Engineer: What surface of the target does this nanobody cover?

Analyst: Mainly two helical stretches of a crAss001_48 related protein from Fibrobacter, with hydrophobic side chains flanked by charged ones. Every structure and outcome here is a computed view of the interface, with no laboratory measurement behind it.

Engineer: I'll number sequentially along each chain, without an antibody scheme.

The target is: MEETKVNNELRAPTDIQVVAKVRSNTMVVCELAYERDTTSQMLTKLKKAIEADPKAVSAHHKDLWRKQAKAMQEYVDVLGERIKDLIDNG

The starting nanobody is: QVQLVQSGGGLVQAGGSLRLSCAASVRVSDLGMMGWYRQAPGKQRELVADINDNGRLNYADSGKGRFTISRDNAKNTVYLQMNRLKPEDTAVYYCHAIDLDGEQALAWGQGTQVTVSS

Predicted structure:
């Protein structure tokens, strides 16, 4: 809940409304960290649903949950790599 | 996950000085980055200063030459020394940290008001 307040301002500068203000590596690092953390929280919820293995959900849909979790995990990992690169080399 | 507790701030006359503190619940040397943003009424939040885990410093132009960021590993605290304060430095100052090894990478402090009267 409080995480959302801070991150709205860090993510406001999407491509659609880009102003001529140069963004620092720190601003990008914070935006990536927020996205990574948000995705990781959603991934945790998805993993709990997979572990629960509810009978009301089809086997095919459970397979889609697993594919989604794999994709989300890879995304989270790449965001972490980008954050580290910007901190180390920026 | 990482807790950041801010202190310092308050009301000061133009030309005065303040030191902001940000204490972390983990060793500050283990954090990839720590620093401050500020947000004045009606303005966007803007970077003020940061320090990376390798000690590299970065300052925004608005405070360059007047503000100094430093780290005290023994106290797990990062400081922002603000000298020759101007009314345009009036804002809420937020400490932040990046914890590359944590479950959550981004942490923010609670914010502290700095008010500079003319």
């Amino acid at each position: 809940m409080e995480e959302t307040k801070v991150n709205n301002e860090l993510r406001a500068p999407t491509d659609i409304q880009v102003v001529a203000k140069v963004r620092s590596n720190t601003m990008v690092v914070c935006e990536l960290a927020y996205e990574r953390d948000t995705t990781s929280q959603m991934l945790t919820k998805l993993k709990k649903a997979i572990e629960a293995d509810p009978k009301a959900v089809s086997a095919h849909h459970k397979d889609l949950w697993r594919k989604q979790a794999k994709a989300m995990q890879e995304y989270v990992d790449v965001l972490g790599e980008r954050i580290k690169d910007l901190i180390d080399n920026g | 996950q990482v807790q950041l507790v801010q202190s310092g701030g308050g009301l000061v006359q133009a030309g005065g000085s303040l030191r902001l503190s940000c204490a972390a619940s983990v060793r500050v040397s283990d954090l990839g980055m720590m620093g401050w943003y500020r947000q004045a009424p009606g303005k966007q939040r803007e970077l003020v200063a940061d320090i990376n885990d390798n000690g590299r410093l970065n300052y925004a132009d608005s405070g360059k030459g007047r503000f100094t960021i430093s780290r005290d590993n023994a106290k797990n605290t990062v400081y922002l020394q603000m000298n020759r304060l101007k009314p345009e430095d009036t804002a809420v100052y937020y400490c932040h940290a990046i914890d590359l090894d944590g479950e959550q990478a981004l942490a923010w402090g609670q914010g502290t008001q700095v008010t500079v009267s003319s």

How does it sit?

Analyst: Binder M33 and I98 both rest on target I87, while framework Y37 and L47 cover target T26. CDR3 runs along target A33 and Y34, hydrogen bonding through its backbone to target R36 and D37. Each variant is compared with the incumbent, the best design so far.

Engineer: What does N52T do in CDR2?

Analyst: Predicted binding is essentially unchanged, so the starting design stays. Asparagine hydrogen bonds to the backbone of target I87, whereas threonine packs against that residue. The exchange appears to be about even.

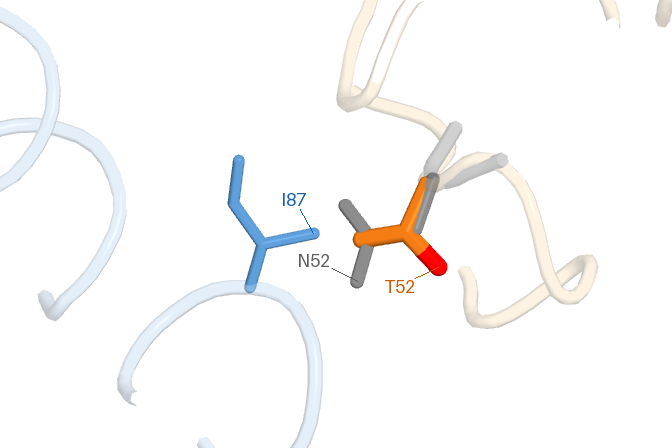
N52T beside target I87, with the old side chain gray, the new one orange and target residues blue. In every panel, a dashed line is a polar contact in that particular model; a bond that most other predictions lack is treated as absent in the text.

Engineer: How about G32K+H96G, in CDR1 and CDR3?

Analyst: The modelled interaction gets much stronger, making this the incumbent. Where glycine only grazed target I87, K32 lies against target K84 and I87 and forms a salt bridge with D88. Lysine plausibly suits this spot because it has a hydrocarbon stem and a positive tip. G96 gives up histidine's contact with target C30, which binder W108 picks up as the pose shifts, and binder M33 and D50 leave target T26. Neither mutation can take sole credit.

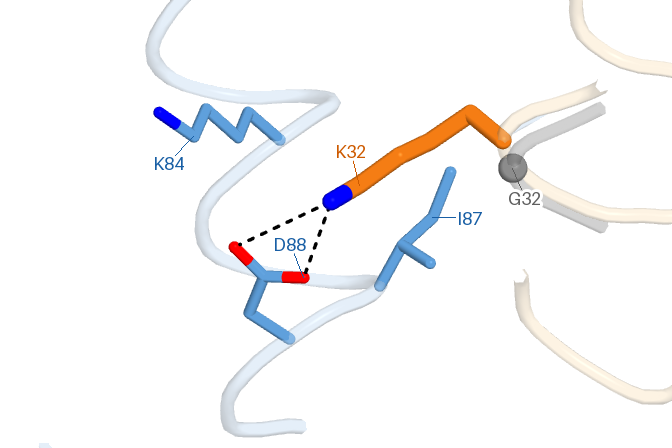
G32K with target K84, I87 and D88.

Engineer: And R56S+G102S, in CDR2 and CDR3?

Analyst: It is expected to be a far weaker binder, with no reliable placement on the target. R56 donated a hydrogen bond to the backbone of target D88, which serine may be too short to reach. G102 only brushed target R36, though its flexibility could matter to the loop.

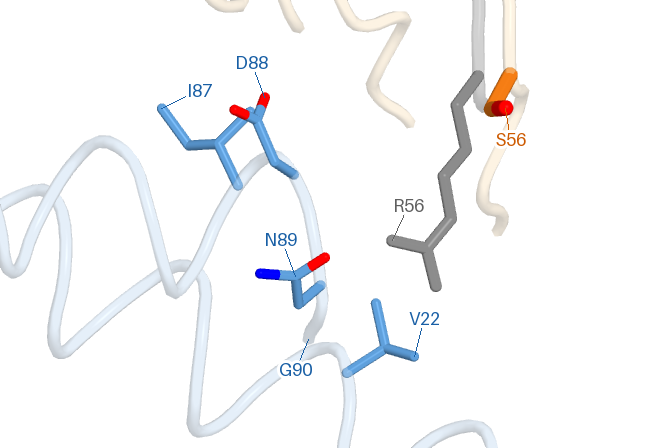
R56S near target I87, D88, N89 and G90.

Engineer: What happens with K32D+G96H?

Analyst: This variant is predicted to bind more weakly. D32 forms a salt bridge with target K84, but lysine's packing and its bridge to target D88 are gone. In a shifted pose, H96 returns to target C30 while binder L106 and W108 leave it. One salt bridge may not be worth another, though the histidine complicates that reading.

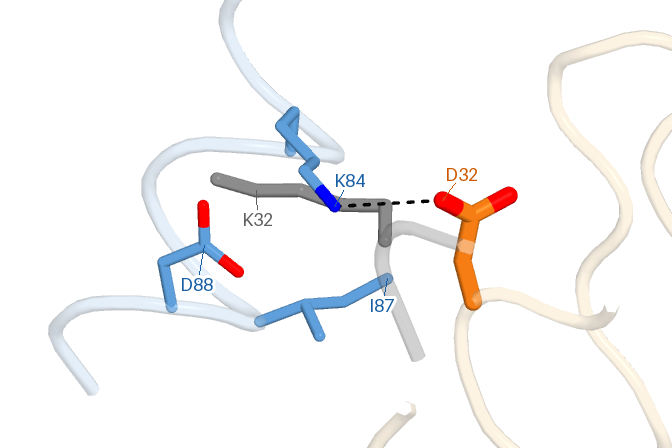
K32D with target K84, I87 and D88.

Engineer: Take D50L+N54Q, both in CDR2.

Analyst: The modelled interaction gets much weaker, and the pose becomes uncertain. Leucine cannot keep D50's salt bridge with target R23. N54 had only a marginal contact with target D88, so the lost charge is the likelier cause.

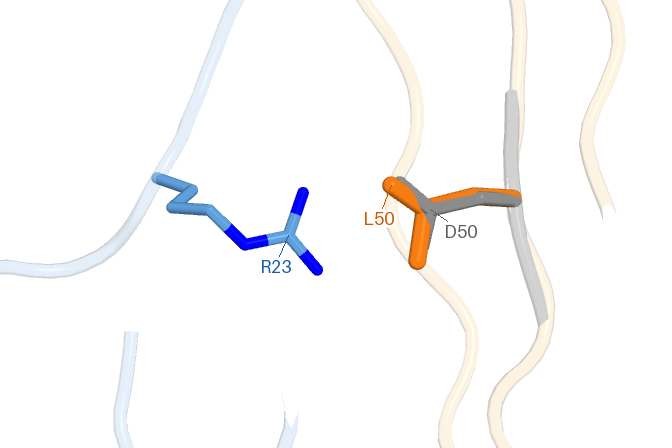
D50L near target R23, with the variant overlaid on the earlier pose.

Engineer: How does K32I+L106M fare, in CDR1 and CDR3?

Analyst: Predicted binding falls sharply, leaving no trustworthy pose. Isoleucine has no charge to offer target D88. L106 sat against target C30, A33 and Y34, where a more flexible methionine may fit less well. Either could be responsible.

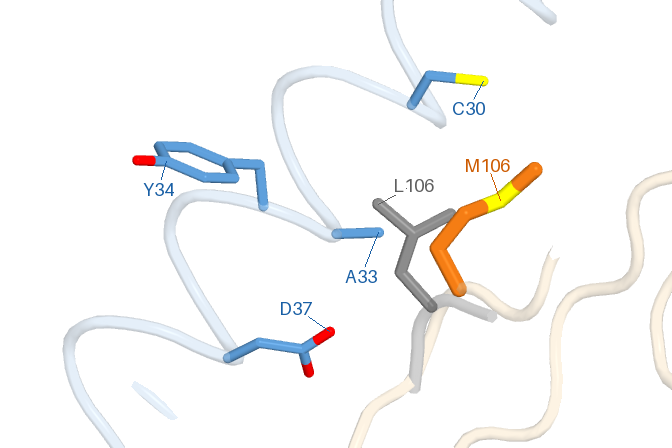
L106M with target C30, A33, Y34 and D37.

Engineer: What about N52Y alone?

Analyst: It is predicted to bind far more weakly. Asparagine both packed on target I87 and bonded to its backbone, but tyrosine merely skims target N25, T26 and I87. The binder moves, gaining contacts at target T26 while its M33 and I98 lose I87 and its R56 loses the bond to D88. The ring is probably too bulky here.

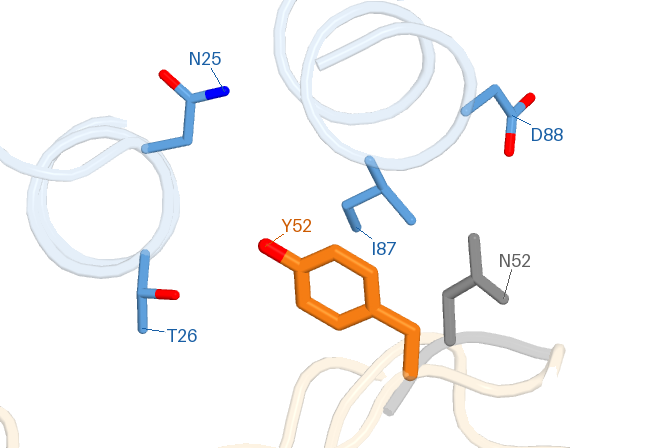
N52Y with target N25, T26, I87 and D88.

Engineer: And K32W+A105H, in CDR1 and CDR3?

Analyst: A much weaker binder is expected, and no dependable pose emerges. Tryptophan removes the salt bridge to target D88. A105 bonded to target D37 through its backbone, which histidine could also do in principle, so the old contact says little about that substitution.

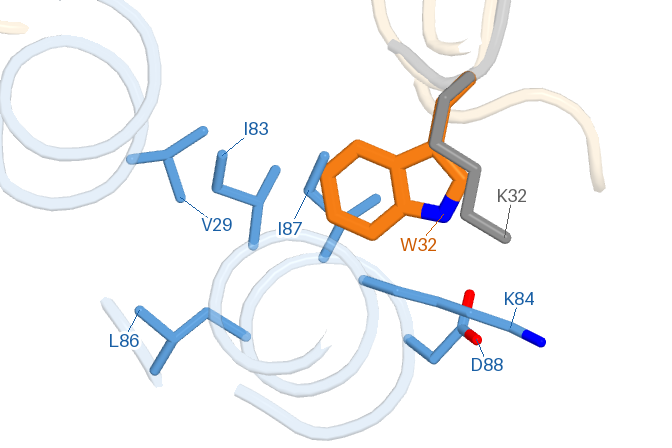
K32W near target K84, I87 and D88, with the variant overlaid on the earlier pose.

Engineer: What comes of D50G+L106I?

Analyst: The modelled interaction weakens greatly, with the binder's position left unresolved. Glycine forfeits the salt bridge to target R23. Isoleucine branches closer to the backbone than leucine, which might disturb both the packing on target Y34 and the backbone bond to target D37.

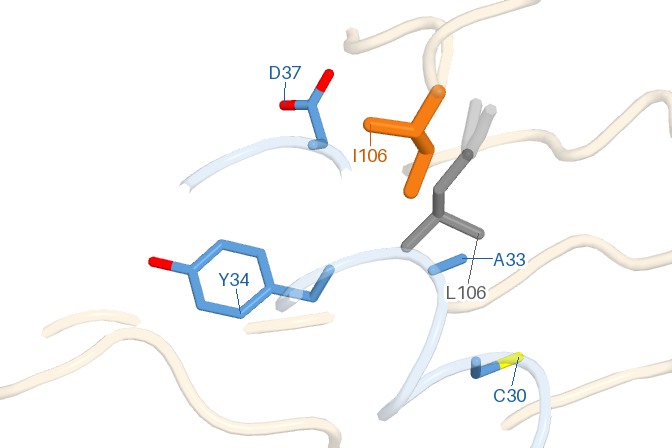
L106I with target C30, A33, Y34 and D37.

Engineer: Consider K32L+Q104H, again in CDR1 and CDR3.

Analyst: That is predicted to bind much more weakly. L32 still packs against target K84 and I87 but cannot pair with D88, while H104, like the glutamine before it, hardly engages the target. Despite a few new contacts elsewhere, binder L100 loses target K84 and binder L106 loses target Y34. This suggests that packing alone is insufficient at position 32, although H104 may contribute.

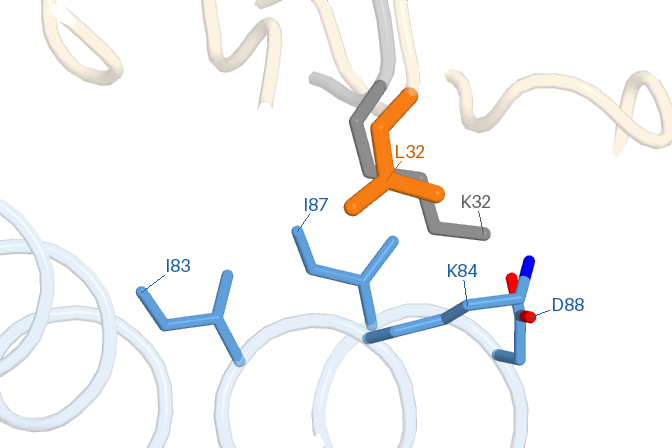
K32L with target I83, K84, I87 and D88.

Engineer: What does N52T+A105F give?

Analyst: It is expected to be a stronger binder and becomes the incumbent. F105 keeps the backbone bond to target D37 and adds packing against target R36, G80 and I83, spanning both helical stretches. T52 retains the packing on target I87 without the hydrogen bond. The pose adjusts, bringing binder M33 onto target T26 and V29 and taking binder L106 off C30. Since N52T was neutral earlier, phenylalanine is the likelier source, though that comparison had a different background.

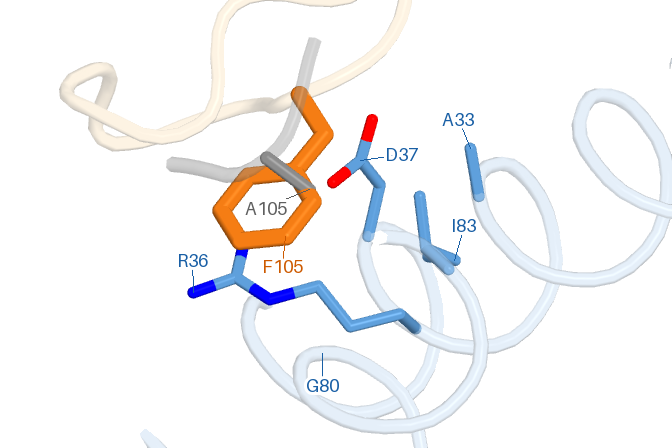
A105F with target A33, R36, D37, G80 and I83.

Engineer: Then F105R by itself?

Analyst: The modelled interaction gets far weaker, and no convincing pose remains. Arginine removes the ring from target G80 and I83 and would bring a positive charge near target R36. Lost packing and repulsion could both be involved.

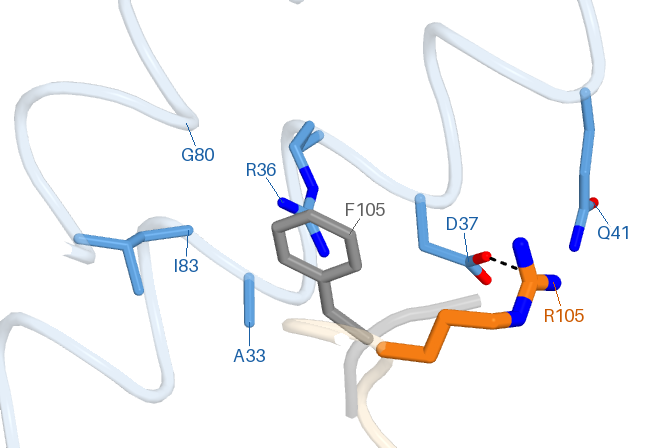
F105R with target R36, D37, G80 and I83.

Engineer: How about R56I+F105W?

Analyst: Expected binding drops steeply, without a settled pose. Isoleucine cannot supply R56's hydrogen bond, which in this incumbent goes to the backbone of target I87. Tryptophan is still aromatic but may be too large for the space by target G80 and I83. The two effects cannot be separated.

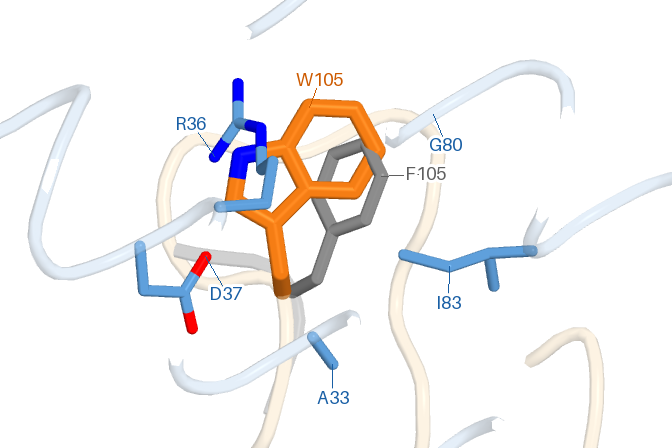
F105W near target R36, G80 and I83, with the variant overlaid on the earlier pose.

Engineer: And T52S+L106P?

Analyst: This one is predicted to bind far more weakly, and its placement is unclear. Serine lacks a methyl group that threonine can offer target I87. Proline has no backbone NH, so it presumably breaks the bond to target D37, besides replacing the leucine against target Y34.

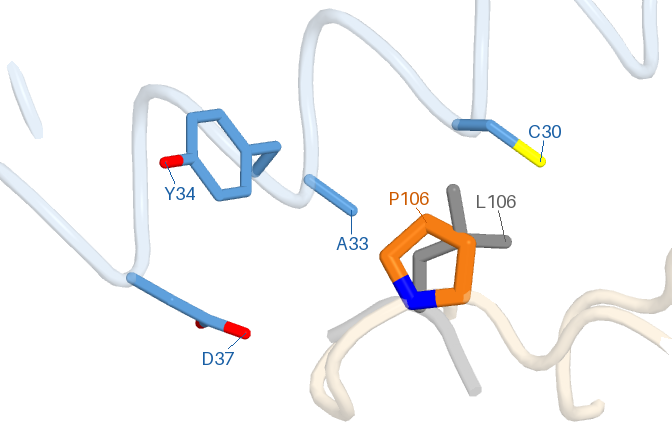
L106P with target C30, A33, Y34 and D37.

Engineer: What about the neighbouring pair F105R+L106E?

Analyst: It should be a much weaker binder, according to a prediction that finds no firm pose. Both hydrophobic side chains, which covered target I83 and Y34, become charged, and glutamate would sit near the acidic target D37. F105R was already very damaging alone, so we learn only that L106E does not rescue it.

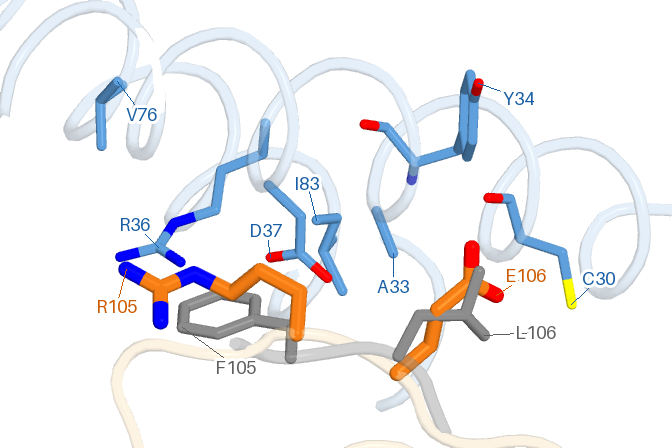
F105R+L106E near target Y34, R36, D37 and I83, with the variant overlaid on the earlier pose.

Engineer: And L106R on its own?

Analyst: The modelled interaction becomes much weaker, with no credible docking arrangement. Arginine might seem a partner for target D37, but L106 bonds to that residue through its backbone while its side chain lies on target Y34. The site seems to need leucine's particular nonpolar shape.

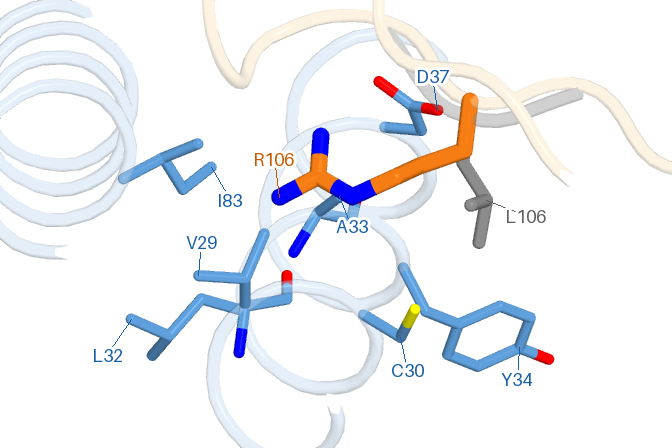
L106R near target C30, A33, Y34 and D37, with the variant overlaid on the earlier pose.

Engineer: How does K32Y+R56V do?

Analyst: Predicted binding is far weaker. Y32 packs on target V29 and I87 and relieves lysine's proximity to the like-charged target K84, but loses the bridge to D88. V56 makes no lasting contact, so the bond to target I87's backbone also goes. As the pose moves, binder M33 leaves target V29 and I87. The new packing apparently cannot replace both polar links.

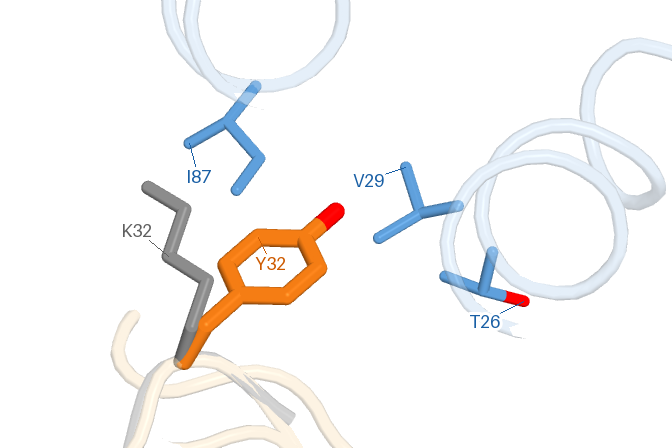
K32Y near target T26, V29 and I87, with the old binder overlaid on the new pose.

Engineer: What does G96F do?

Analyst: It is predicted to bind more tightly and takes over as the incumbent. Glycine had no consistent contact, whereas phenylalanine packs against target T26 and C30. The pose shifts, taking binder Y37 off target T26 and M27 and bringing binder D53 near the like-charged target D88. The ring seems to cover enough surface to outweigh those costs.

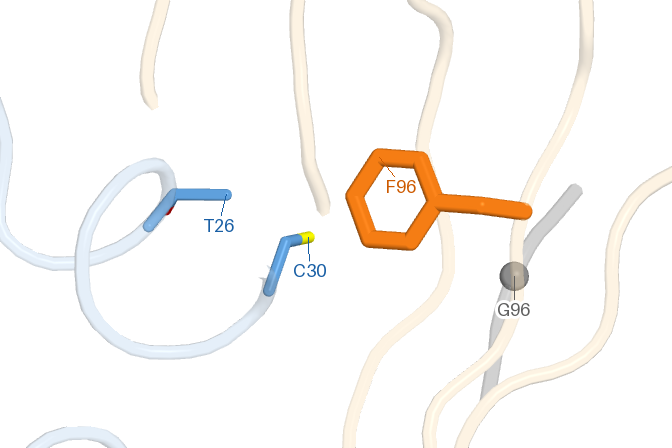
G96F with target T26 and C30.

Engineer: And K32W+F96N?

Analyst: The modelled interaction gets weaker. W32 packs on target T26, V29 and I87 without the salt bridge to D88, and the smaller, polar N96 scarcely reaches target C30. The binder resettles, with its M33 losing target I87, Y37 losing C30 and L47 losing T26. Both mutations plausibly contribute.

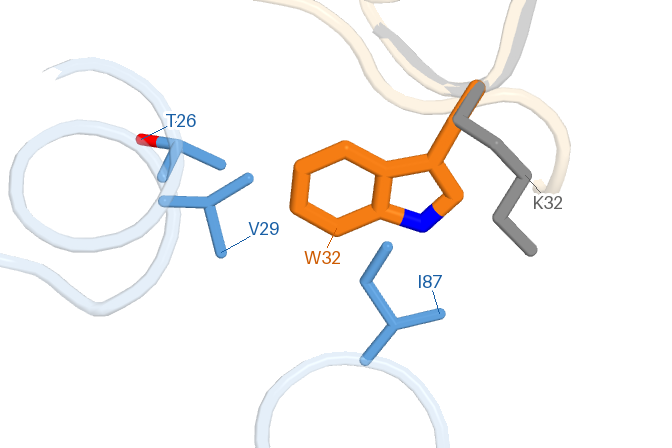
K32W near target T26, V29 and I87, with the old binder overlaid on the new pose.

Engineer: Which design comes out best overall?

Analyst: The one carrying G32K+N52T+H96F+A105F relative to the start. It is expected to be a far stronger binder, and its predicted interface is confident.

Its sequence is: QVQLVQSGGGLVQAGGSLRLSCAASVRVSDLKMMGWYRQAPGKQRELVADITDNGRLNYADSGKGRFTISRDNAKNTVYLQMNRLKPEDTAVYYCFAIDLDGEQFLAWGQGTQVTVSS

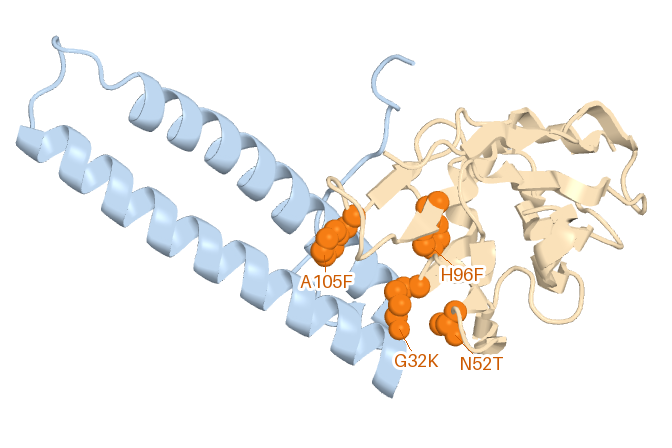
The whole final complex, with the target pale blue, the binder pale orange and side chains that differ from the start as orange spheres.

Engineer: So what does this target want from a binder?

Analyst: The predictions favor hydrophobic cover across both helical stretches, with polar links at the edges. That means phenylalanine at binder 96 over target T26 and C30, phenylalanine at 105 against target R36, G80 and I83, and leucine at 106 on target Y34. The backbone at 105 and 106 should remain able to bond to target D37.

Around target I87, they favor binder M33 and I98, a compact threonine or asparagine at 52, and lysine at 32 reaching target D88. Binder R56 and D50, which hydrogen bond to target I87's backbone and to T26 in this design, also look worth keeping. Every replacement of K32, D50 or R56 fared worse, though always alongside another mutation.

The clearest things to avoid are tyrosine at 52 and arginine at 105 or 106, each of which sharply weakens predicted binding by itself. Proline at 106 and even similar side chains, such as isoleucine or methionine there or tryptophan at 105, look risky on the less direct evidence of paired mutations.